# Substitutions in a nanobody against an ESAT-6-like protein

The surface covered by this nanobody consisted of two helical stretches and the loop joining them, on an ESAT-6-like protein from Eubacteriales.

Target sequence: MAQGKIVVETSRLDSTAAQVERLADQYQSEYGSLFGTVRDLQNAWSGEDNVAFTNQIEGFRNDFQKMERLMRDYAAYLRKVAESYRTTQDNVAAKAKTLSQGS

Starting nanobody: QVQLQESGGGLVEAGGSLRLSCLGSGLISGIVIRGWFRQAPGKEREFVASIWTGVSITNYADSVKGRFTISRDNAKNTVYLQMSSLKPEDTAVYYCAGMDLSKNEVWGQGTQVTVSS

Folding the sequences together gives this model.
Amino acid sequence: MAQGKIVVETSRLDSTAAQVERLADQYQSEYGSLFGTVRDLQNAWSGEDNVAFTNQIEGFRNDFQKMERLMRDYAAYLRKVAESYRTTQDNVAAKAKTLSQGS
Amino acid sequence: QVQLQESGGGLVEAGGSLRLSCLGSGLISGIVIRGWFRQAPGKEREFVASIWTGVSITNYADSVKGRFTISRDNAKNTVYLQMSSLKPEDTAVYYCAGMDLSKNEVWGQGTQVTVSS
């Protein structure tokens, strides 16, 4: 039946969205750790110039944050698509049930 | 093994300029930050400048800001220190160094810079 295959595919969309959210969480943790490591390495050598160094790296942090937001927006999009398919699948399943009684 | 070798030191008059070079060899790809330190007789080694190998983020000691410029040429595995407006207080042995993500350091053997008044 078309309903069973379509249900499996919407489940894959939801599963993929959850996976993208987990990857975004990991990405956020990793770039946060990267900036911590960068500060620690620089402070081990210089110590005194933290404000100037911090200002220089904040621009790069913004780029990582934009990529993280893009990932989360994509996951949200996949979930919206899955919900649209569920509405369509309910209509198709109702129609198929009527058609199989006539076939 | 990573090895670093300084060159370009020498005697220069106050107000003069000098460019130090730091050639890297061996497994240099693990080094994420490179820099220069100096040590005058009877003093502790002090930070001069640093540059990150992946991006051109630099940092300078206050005593050299505006006078010294660190740069890199990744194709040659070389880091430079352009020194200008030199003062007798800049007289020291200058060391280049590198650090990996695990904070392991590699050091050159040093080059003497002498600024005469």

The target's helices offered hydrophobic side chains such as L34, V38, L41, F53 and F60, while its loop, Q42 to D49, mixed a tryptophan with polar and acidic residues. Numbering runs sequentially along each chain, without an antibody scheme.

All structures and all gains or losses in binding were computed, and none was checked by experiment. Each mutant was compared with the parent sequence, meaning the best design up to that point. The starting nanobody could not be placed reliably on the target.

## G35I + T58A

G35I + T58A was predicted to bind more weakly than the start. It added a branched side chain in CDR1 and removed a hydroxyl in CDR2. Neither design had a dependable binding mode, so contacts could not explain the difference.

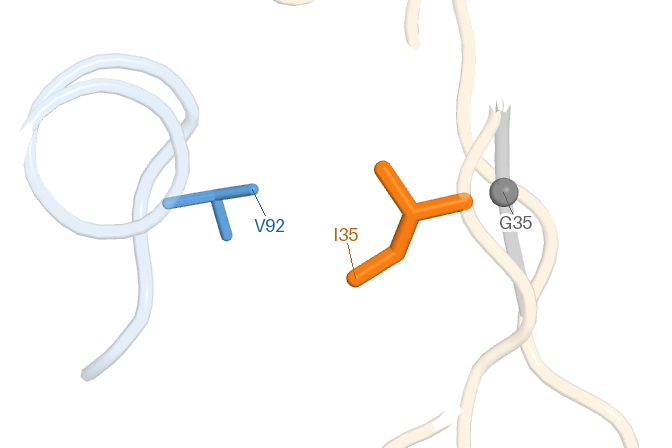
G35I near target V92, with the old binder laid onto the new pose; old side chains are gray, new ones orange and target residues blue. The close-ups each come from a single predicted structure, whose polar contacts are dashed; a bond that most other predictions lack is treated as absent in the text.

## G35I + A97M

Weaker binding was also predicted for G35I + A97M, which enlarged small residues in CDR1 and CDR3. The placement remained uncertain, and the shared G35I could not be blamed without a test of its own.

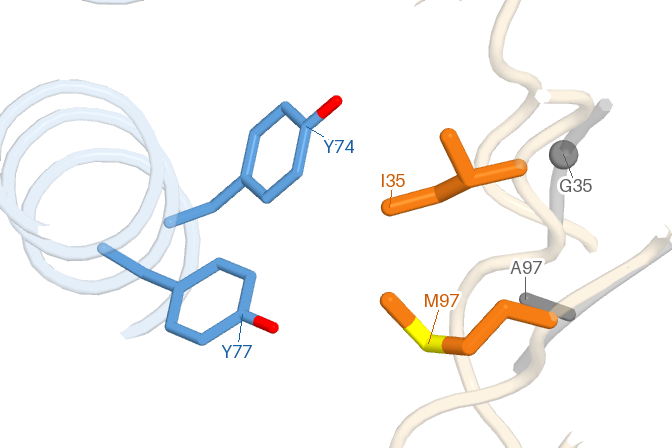
G35I + A97M near target Y74 and Y77, with the old binder laid onto the new pose.

## W52F + E105T

W52F + E105T was predicted to bind more tightly and became the parent sequence. A well-defined complex emerged, with CDR2's F52 against target V38, L41 and Q42, and CDR3's T105 grazing target W45. The smaller ring may have fitted the helix better, or removing a charge near the tryptophan may have helped; the effects were not separated.

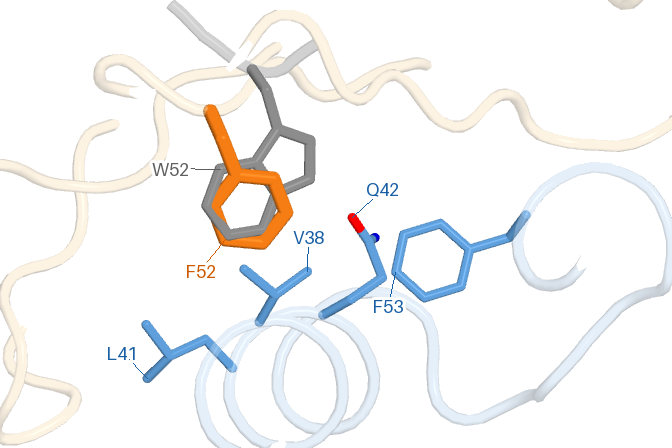
W52F with target V38, L41, Q42 and F53.

## S50M

S50M, in CDR2, weakened predicted binding. The serine had hydrogen-bonded to target Q42 and rested against target W45, whereas the mutant had no reliable placement. In this parent sequence, methionine apparently could not make up for the lost hydroxyl.

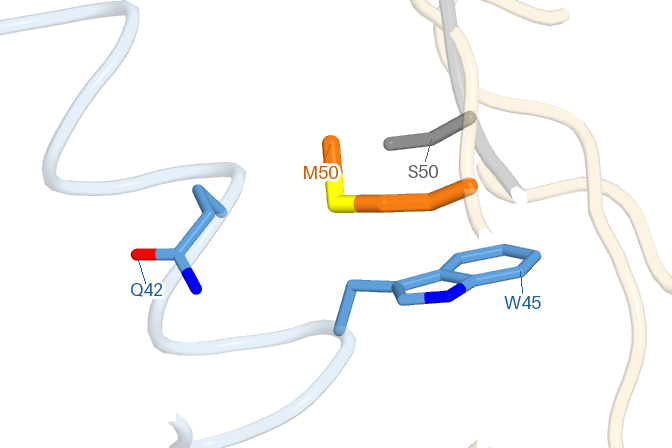
S50M with target Q42 and W45.

## F52Y + M99F

F52Y + M99F was predicted to bind much more weakly, and the complex became uncertain. Binder F52 had lain against target V38, L41 and Q42, and CDR3's M99 against target L41 and W45. An added hydroxyl or a rigid ring in place of a flexible chain could each have disturbed this largely nonpolar fit.

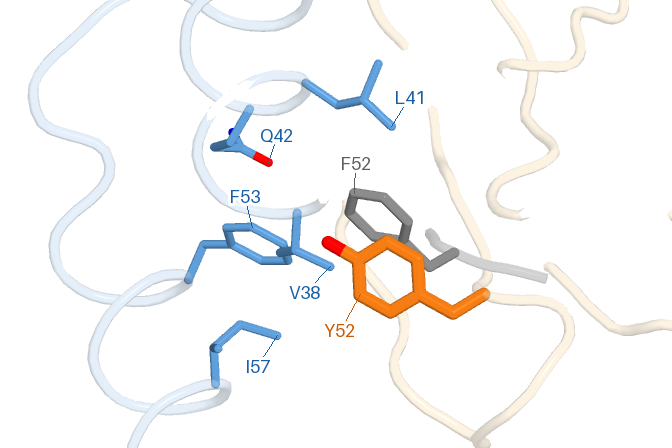
F52Y with target V38, L41, Q42, F53 and I57.

## S50A + G98P

Predicted binding was weaker with S50A + G98P, which left no trustworthy pose. Alanine could not repeat the serine's hydrogen bond to target Q42. Proline restricted the CDR3 backbone where glycine had just brushed target W45, so either substitution might have been responsible.

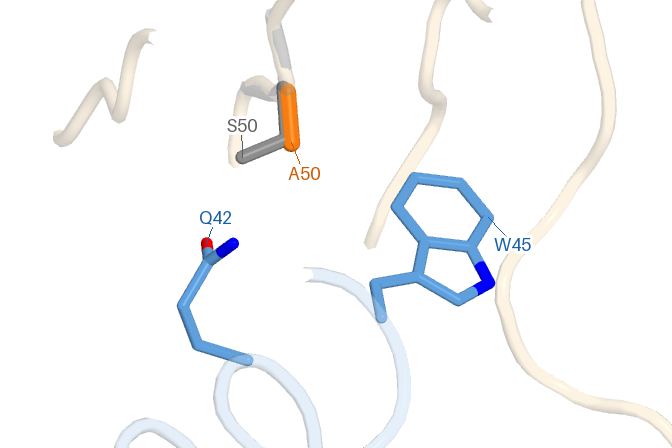
S50A with target Q42 and W45, the mutant laid onto the parent's pose.

## I33R + I57F

I33R + I57F left predicted binding about the same and was not kept. In CDR1, arginine preserved the isoleucine's contact with target W45, adding a salt bridge to target E48 and a hydrogen bond to the backbone of target L41. In CDR2, phenylalanine extended contact from target V38, F53 and F60 to target F35, Q56 and I57. Binder S50 and F52 lost their contacts with target Q42, however, which may have offset the gains.

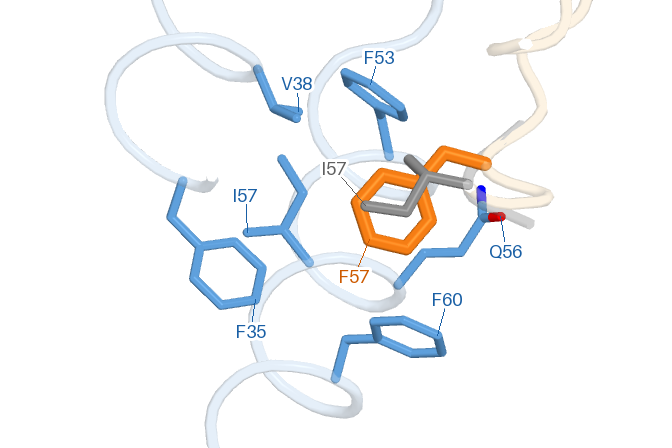
I57F with target F35, V38, F53, Q56, I57 and F60.

## I57N

The I57N mutant was expected to bind more weakly and could not be positioned with confidence. Isoleucine had sat among target V38, F53 and F60. A polar amide of similar size would probably find few hydrogen-bond partners in that greasy patch.

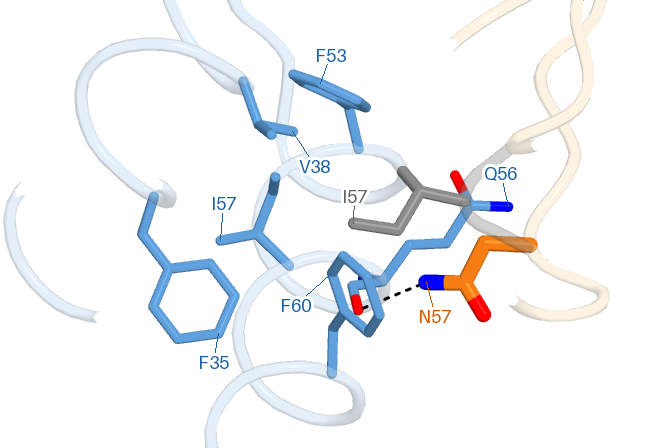
I57N with target F35, V38, F53, Q56, I57 and F60.

## I33R + I57L

Predicted binding hardly changed with I33R + I57L, so the parent sequence stayed. Arginine again reached target E48 and the L41 backbone, and the same contacts with target Q42 were lost. Leucine kept target V38 and F60, exchanging F53 for Q56 and I57. Alongside arginine at least, binder position 57 seemed to accept different hydrophobic shapes.

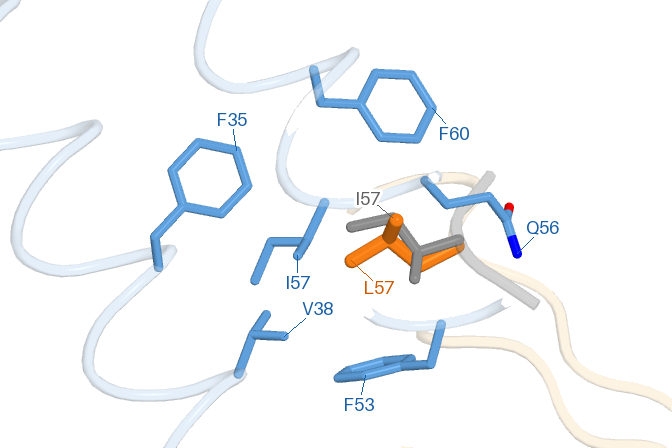
I57L with target F35, V38, F53, Q56, I57 and F60.

## F52L + N59D

For F52L + N59D, the prediction was weaker binding, with no settled pose. Leucine offered less surface to target V38 and L41 than the ring had. CDR2's N59 had touched target Q42 and F53 and hydrogen-bonded to target N50; aspartate removed its donor group and put a negative charge near an acidic loop. Either could have been costly.

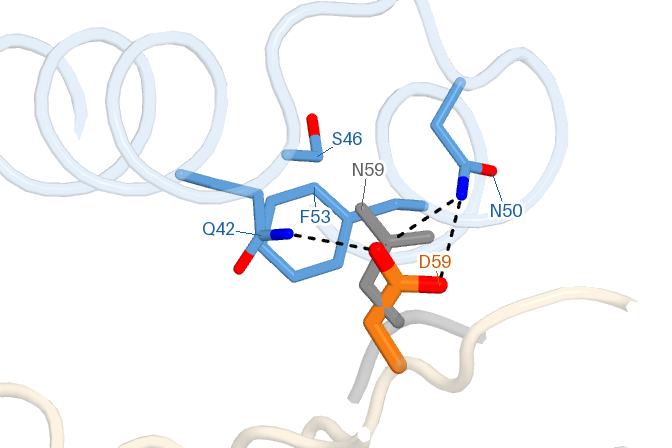
N59D with target Q42, S46, N50 and F53.

## S50I + T58N

S50I + T58N was predicted to bind far more weakly and lost its defined placement. Isoleucine removed the hydroxyl that had bonded to target Q42. Binder T58 had held target Q56 through backbone and side-chain hydrogen bonds, a geometry that asparagine may not have reproduced.

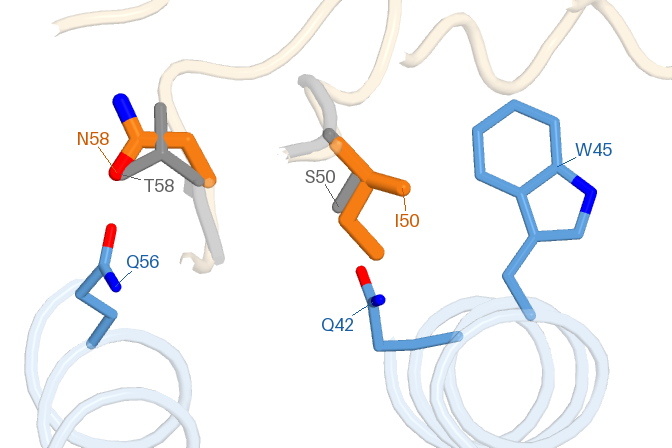
S50I + T58N with target Q42, W45 and Q56, the mutant laid onto the parent's pose.

## V55I

V55I tightened predicted binding and was carried forward. This CDR2 valine had only skimmed target L34, but isoleucine, one carbon larger, reached target F35, F60 and F64. Better filling of that aromatic patch was the likely reason. Elsewhere, binder T105 gained a hydrogen bond to target W45, and binder F52 lost contact with target Q42.

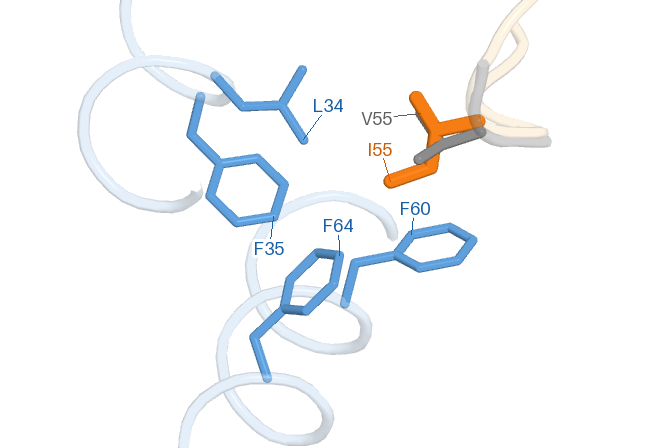
V55I with target L34, F35, F60 and F64.

## S50T + M99Y

Much weaker binding was predicted for S50T + M99Y, whose position on the target was unresolved. Threonine retained a hydroxyl but added a branch beside target W45. Tyrosine replaced a methionine fitted against target L41, A44 and W45. Both mutants with a ring at binder position 99 had fared badly, suggesting limited room, though each carried another substitution.

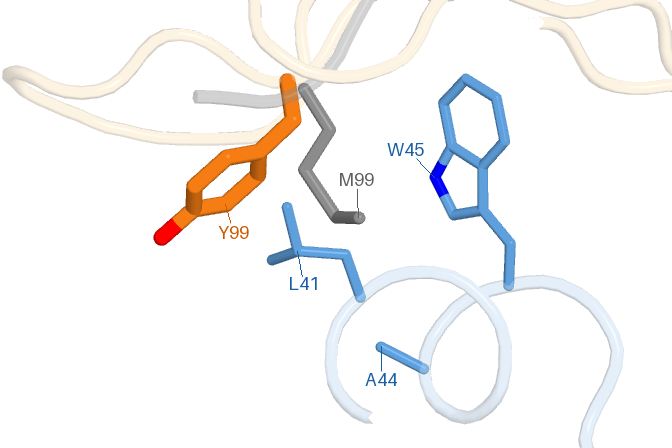
M99Y with target L41, A44 and W45, the mutant laid onto the parent's pose.

## A97V + G98Q

With A97V + G98Q, predicted binding fell sharply and no reliable complex remained. Binder A97 had pressed against target W45, with G98 at the edge of contact. Enlarging both may have crowded the tryptophan or reshaped the base of CDR3.

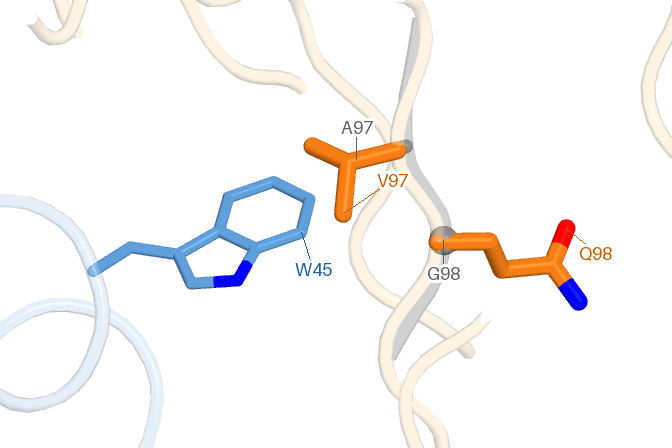
A97V + G98Q with target W45, the mutant laid onto the parent's pose.

## I33K + G54F

I33K + G54F was predicted to bind more tightly, making it the new parent sequence. Lysine kept the contact with target W45 and added a salt bridge to target E48 and a hydrogen bond to the L41 backbone. In CDR2, where glycine had made no lasting contact, phenylalanine covered target L34, T37 and V38. Binder S50 switched its hydrogen bond from target Q42 to E48. Arginine had formed similar links without a net gain, hinting that the new ring mattered, but neither substitution was tested alone.

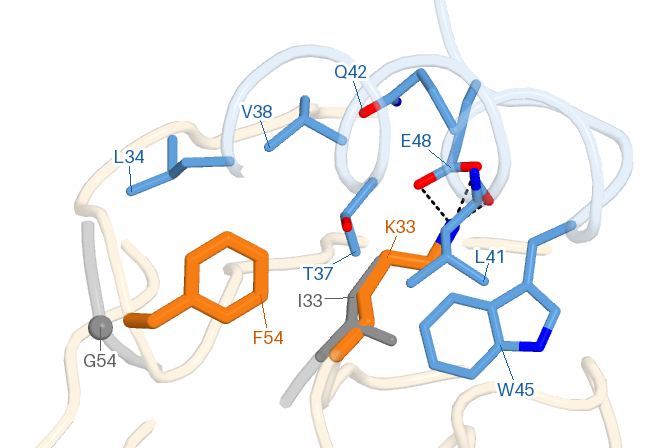
I33K + G54F with target L34, T37, V38, L41, Q42, W45 and E48.

## G35S

G35S alone made predicted binding much weaker and left the pose in doubt. The glycine had lightly touched target W45. Since even serine was poorly tolerated, this position probably needed either the empty space or the backbone freedom of glycine, consistent with both G35I mutants.

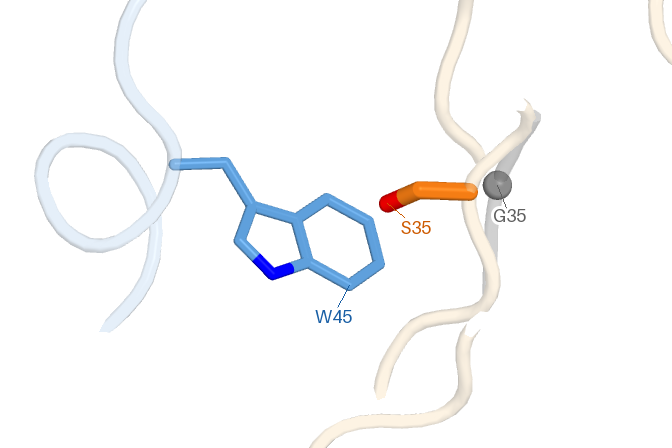
G35S with target W45, the mutant laid onto the parent's pose.

## S50N + A97I

S50N + A97I was predicted to bind more weakly. Both positions still touched target W45, and asparagine preserved the hydrogen bond to target E48, so local contacts did not explain the result. Farther away, some contacts shifted: binder F54 lost target T37 and binder I55 lost target F64, while binder K65 gained target D49. The added bulk may have nudged the nanobody.

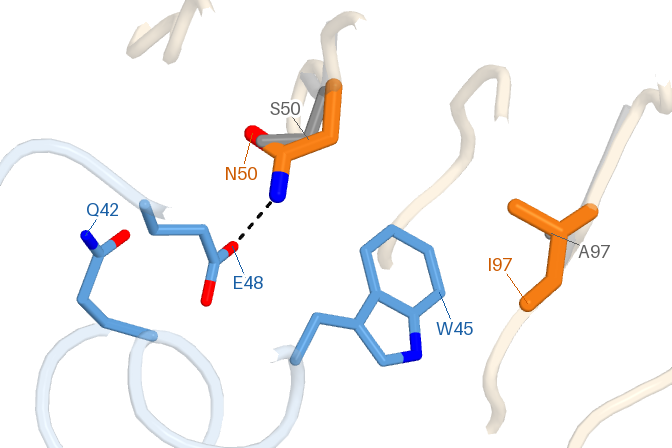
S50N + A97I with target Q42, W45 and E48.

## S50M + S56W

Tighter binding was predicted for S50M + S56W, and both substitutions were kept. Methionine gave up the hydrogen bond to target E48 but spanned target W45 and F53. CDR2's W56, like the serine before it, only grazed target Q56 and F60. Binder F47 gained contact with target W45, while binder T58 lost its side-chain bond to target Q56.

S50M alone had weakened predicted binding in an earlier parent. Perhaps binder K33, now paired with target E48, made the hydroxyl dispensable, or W56 helped in a way its contacts did not show.

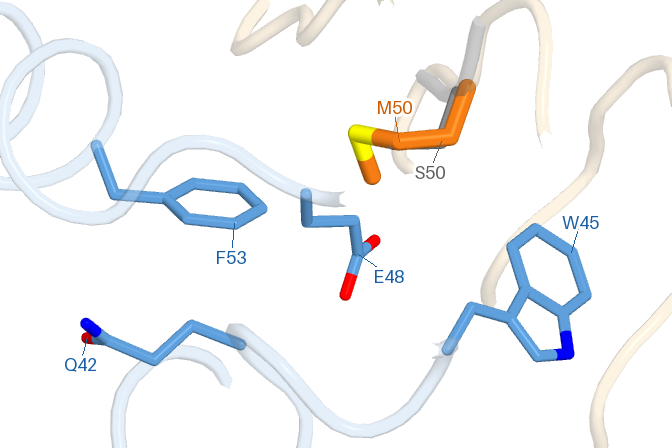
S50M with target Q42, W45, E48 and F53.

## G98H

G98H was predicted to bind far more weakly. Histidine, like glycine, made only glancing contact with target W45, while binder N59 rearranged its contacts along target E48 to N50. This did little to explain so large a loss, although a need for glycine in CDR3 would fit the proline and glutamine mutants too.

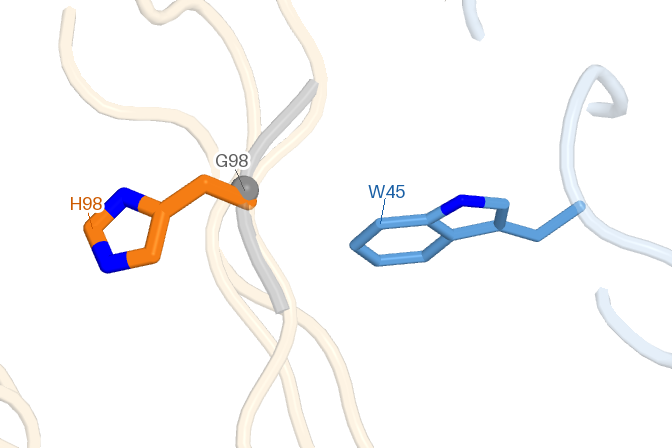
G98H with target W45.

## The final design

The best design carried I33K + S50M + W52F + G54F + V55I + S56W + E105T. It had a confidently modelled interface and was predicted to bind far more tightly than the start.

Final sequence: QVQLQESGGGLVEAGGSLRLSCLGSGLISGIVKRGWFRQAPGKEREFVAMIFTFIWITNYADSVKGRFTISRDNAKNTVYLQMSSLKPEDTAVYYCAGMDLSKNTVWGQGTQVTVSS

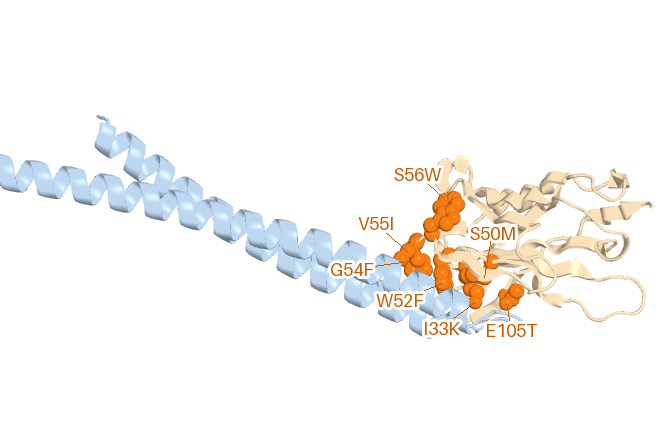
The final complex, with the target pale blue, the binder pale orange and side chains that differ from the start as orange spheres.

## What this target wants from a binder

The predictions favored a close, mostly nonpolar enclosure for target W45, built from binder F37, F47, M50, A97, M99 and the stem of K33, with T105 adding a hydrogen bond. Along the target's helices, they favored hydrophobic CDR2 side chains: phenylalanine at binder positions 52 and 54 over target L34, V38 and L41, and isoleucine at 55 and 57 toward target F60.

Polar contacts completed the modelled interface. Binder K33 and K65 paired with target E48 and D49, while binder T58 and N59 hydrogen-bonded to target Q56 and the D49 backbone.

The predictions argued against replacing binder G35 or G98, or making position 57 polar. Less firmly, because the substitutions came in pairs, they disfavored bulk at 97, rings at 99 and a negative charge at 59. Position 50 depended on context, with methionine favored only in the later parent and together with W56.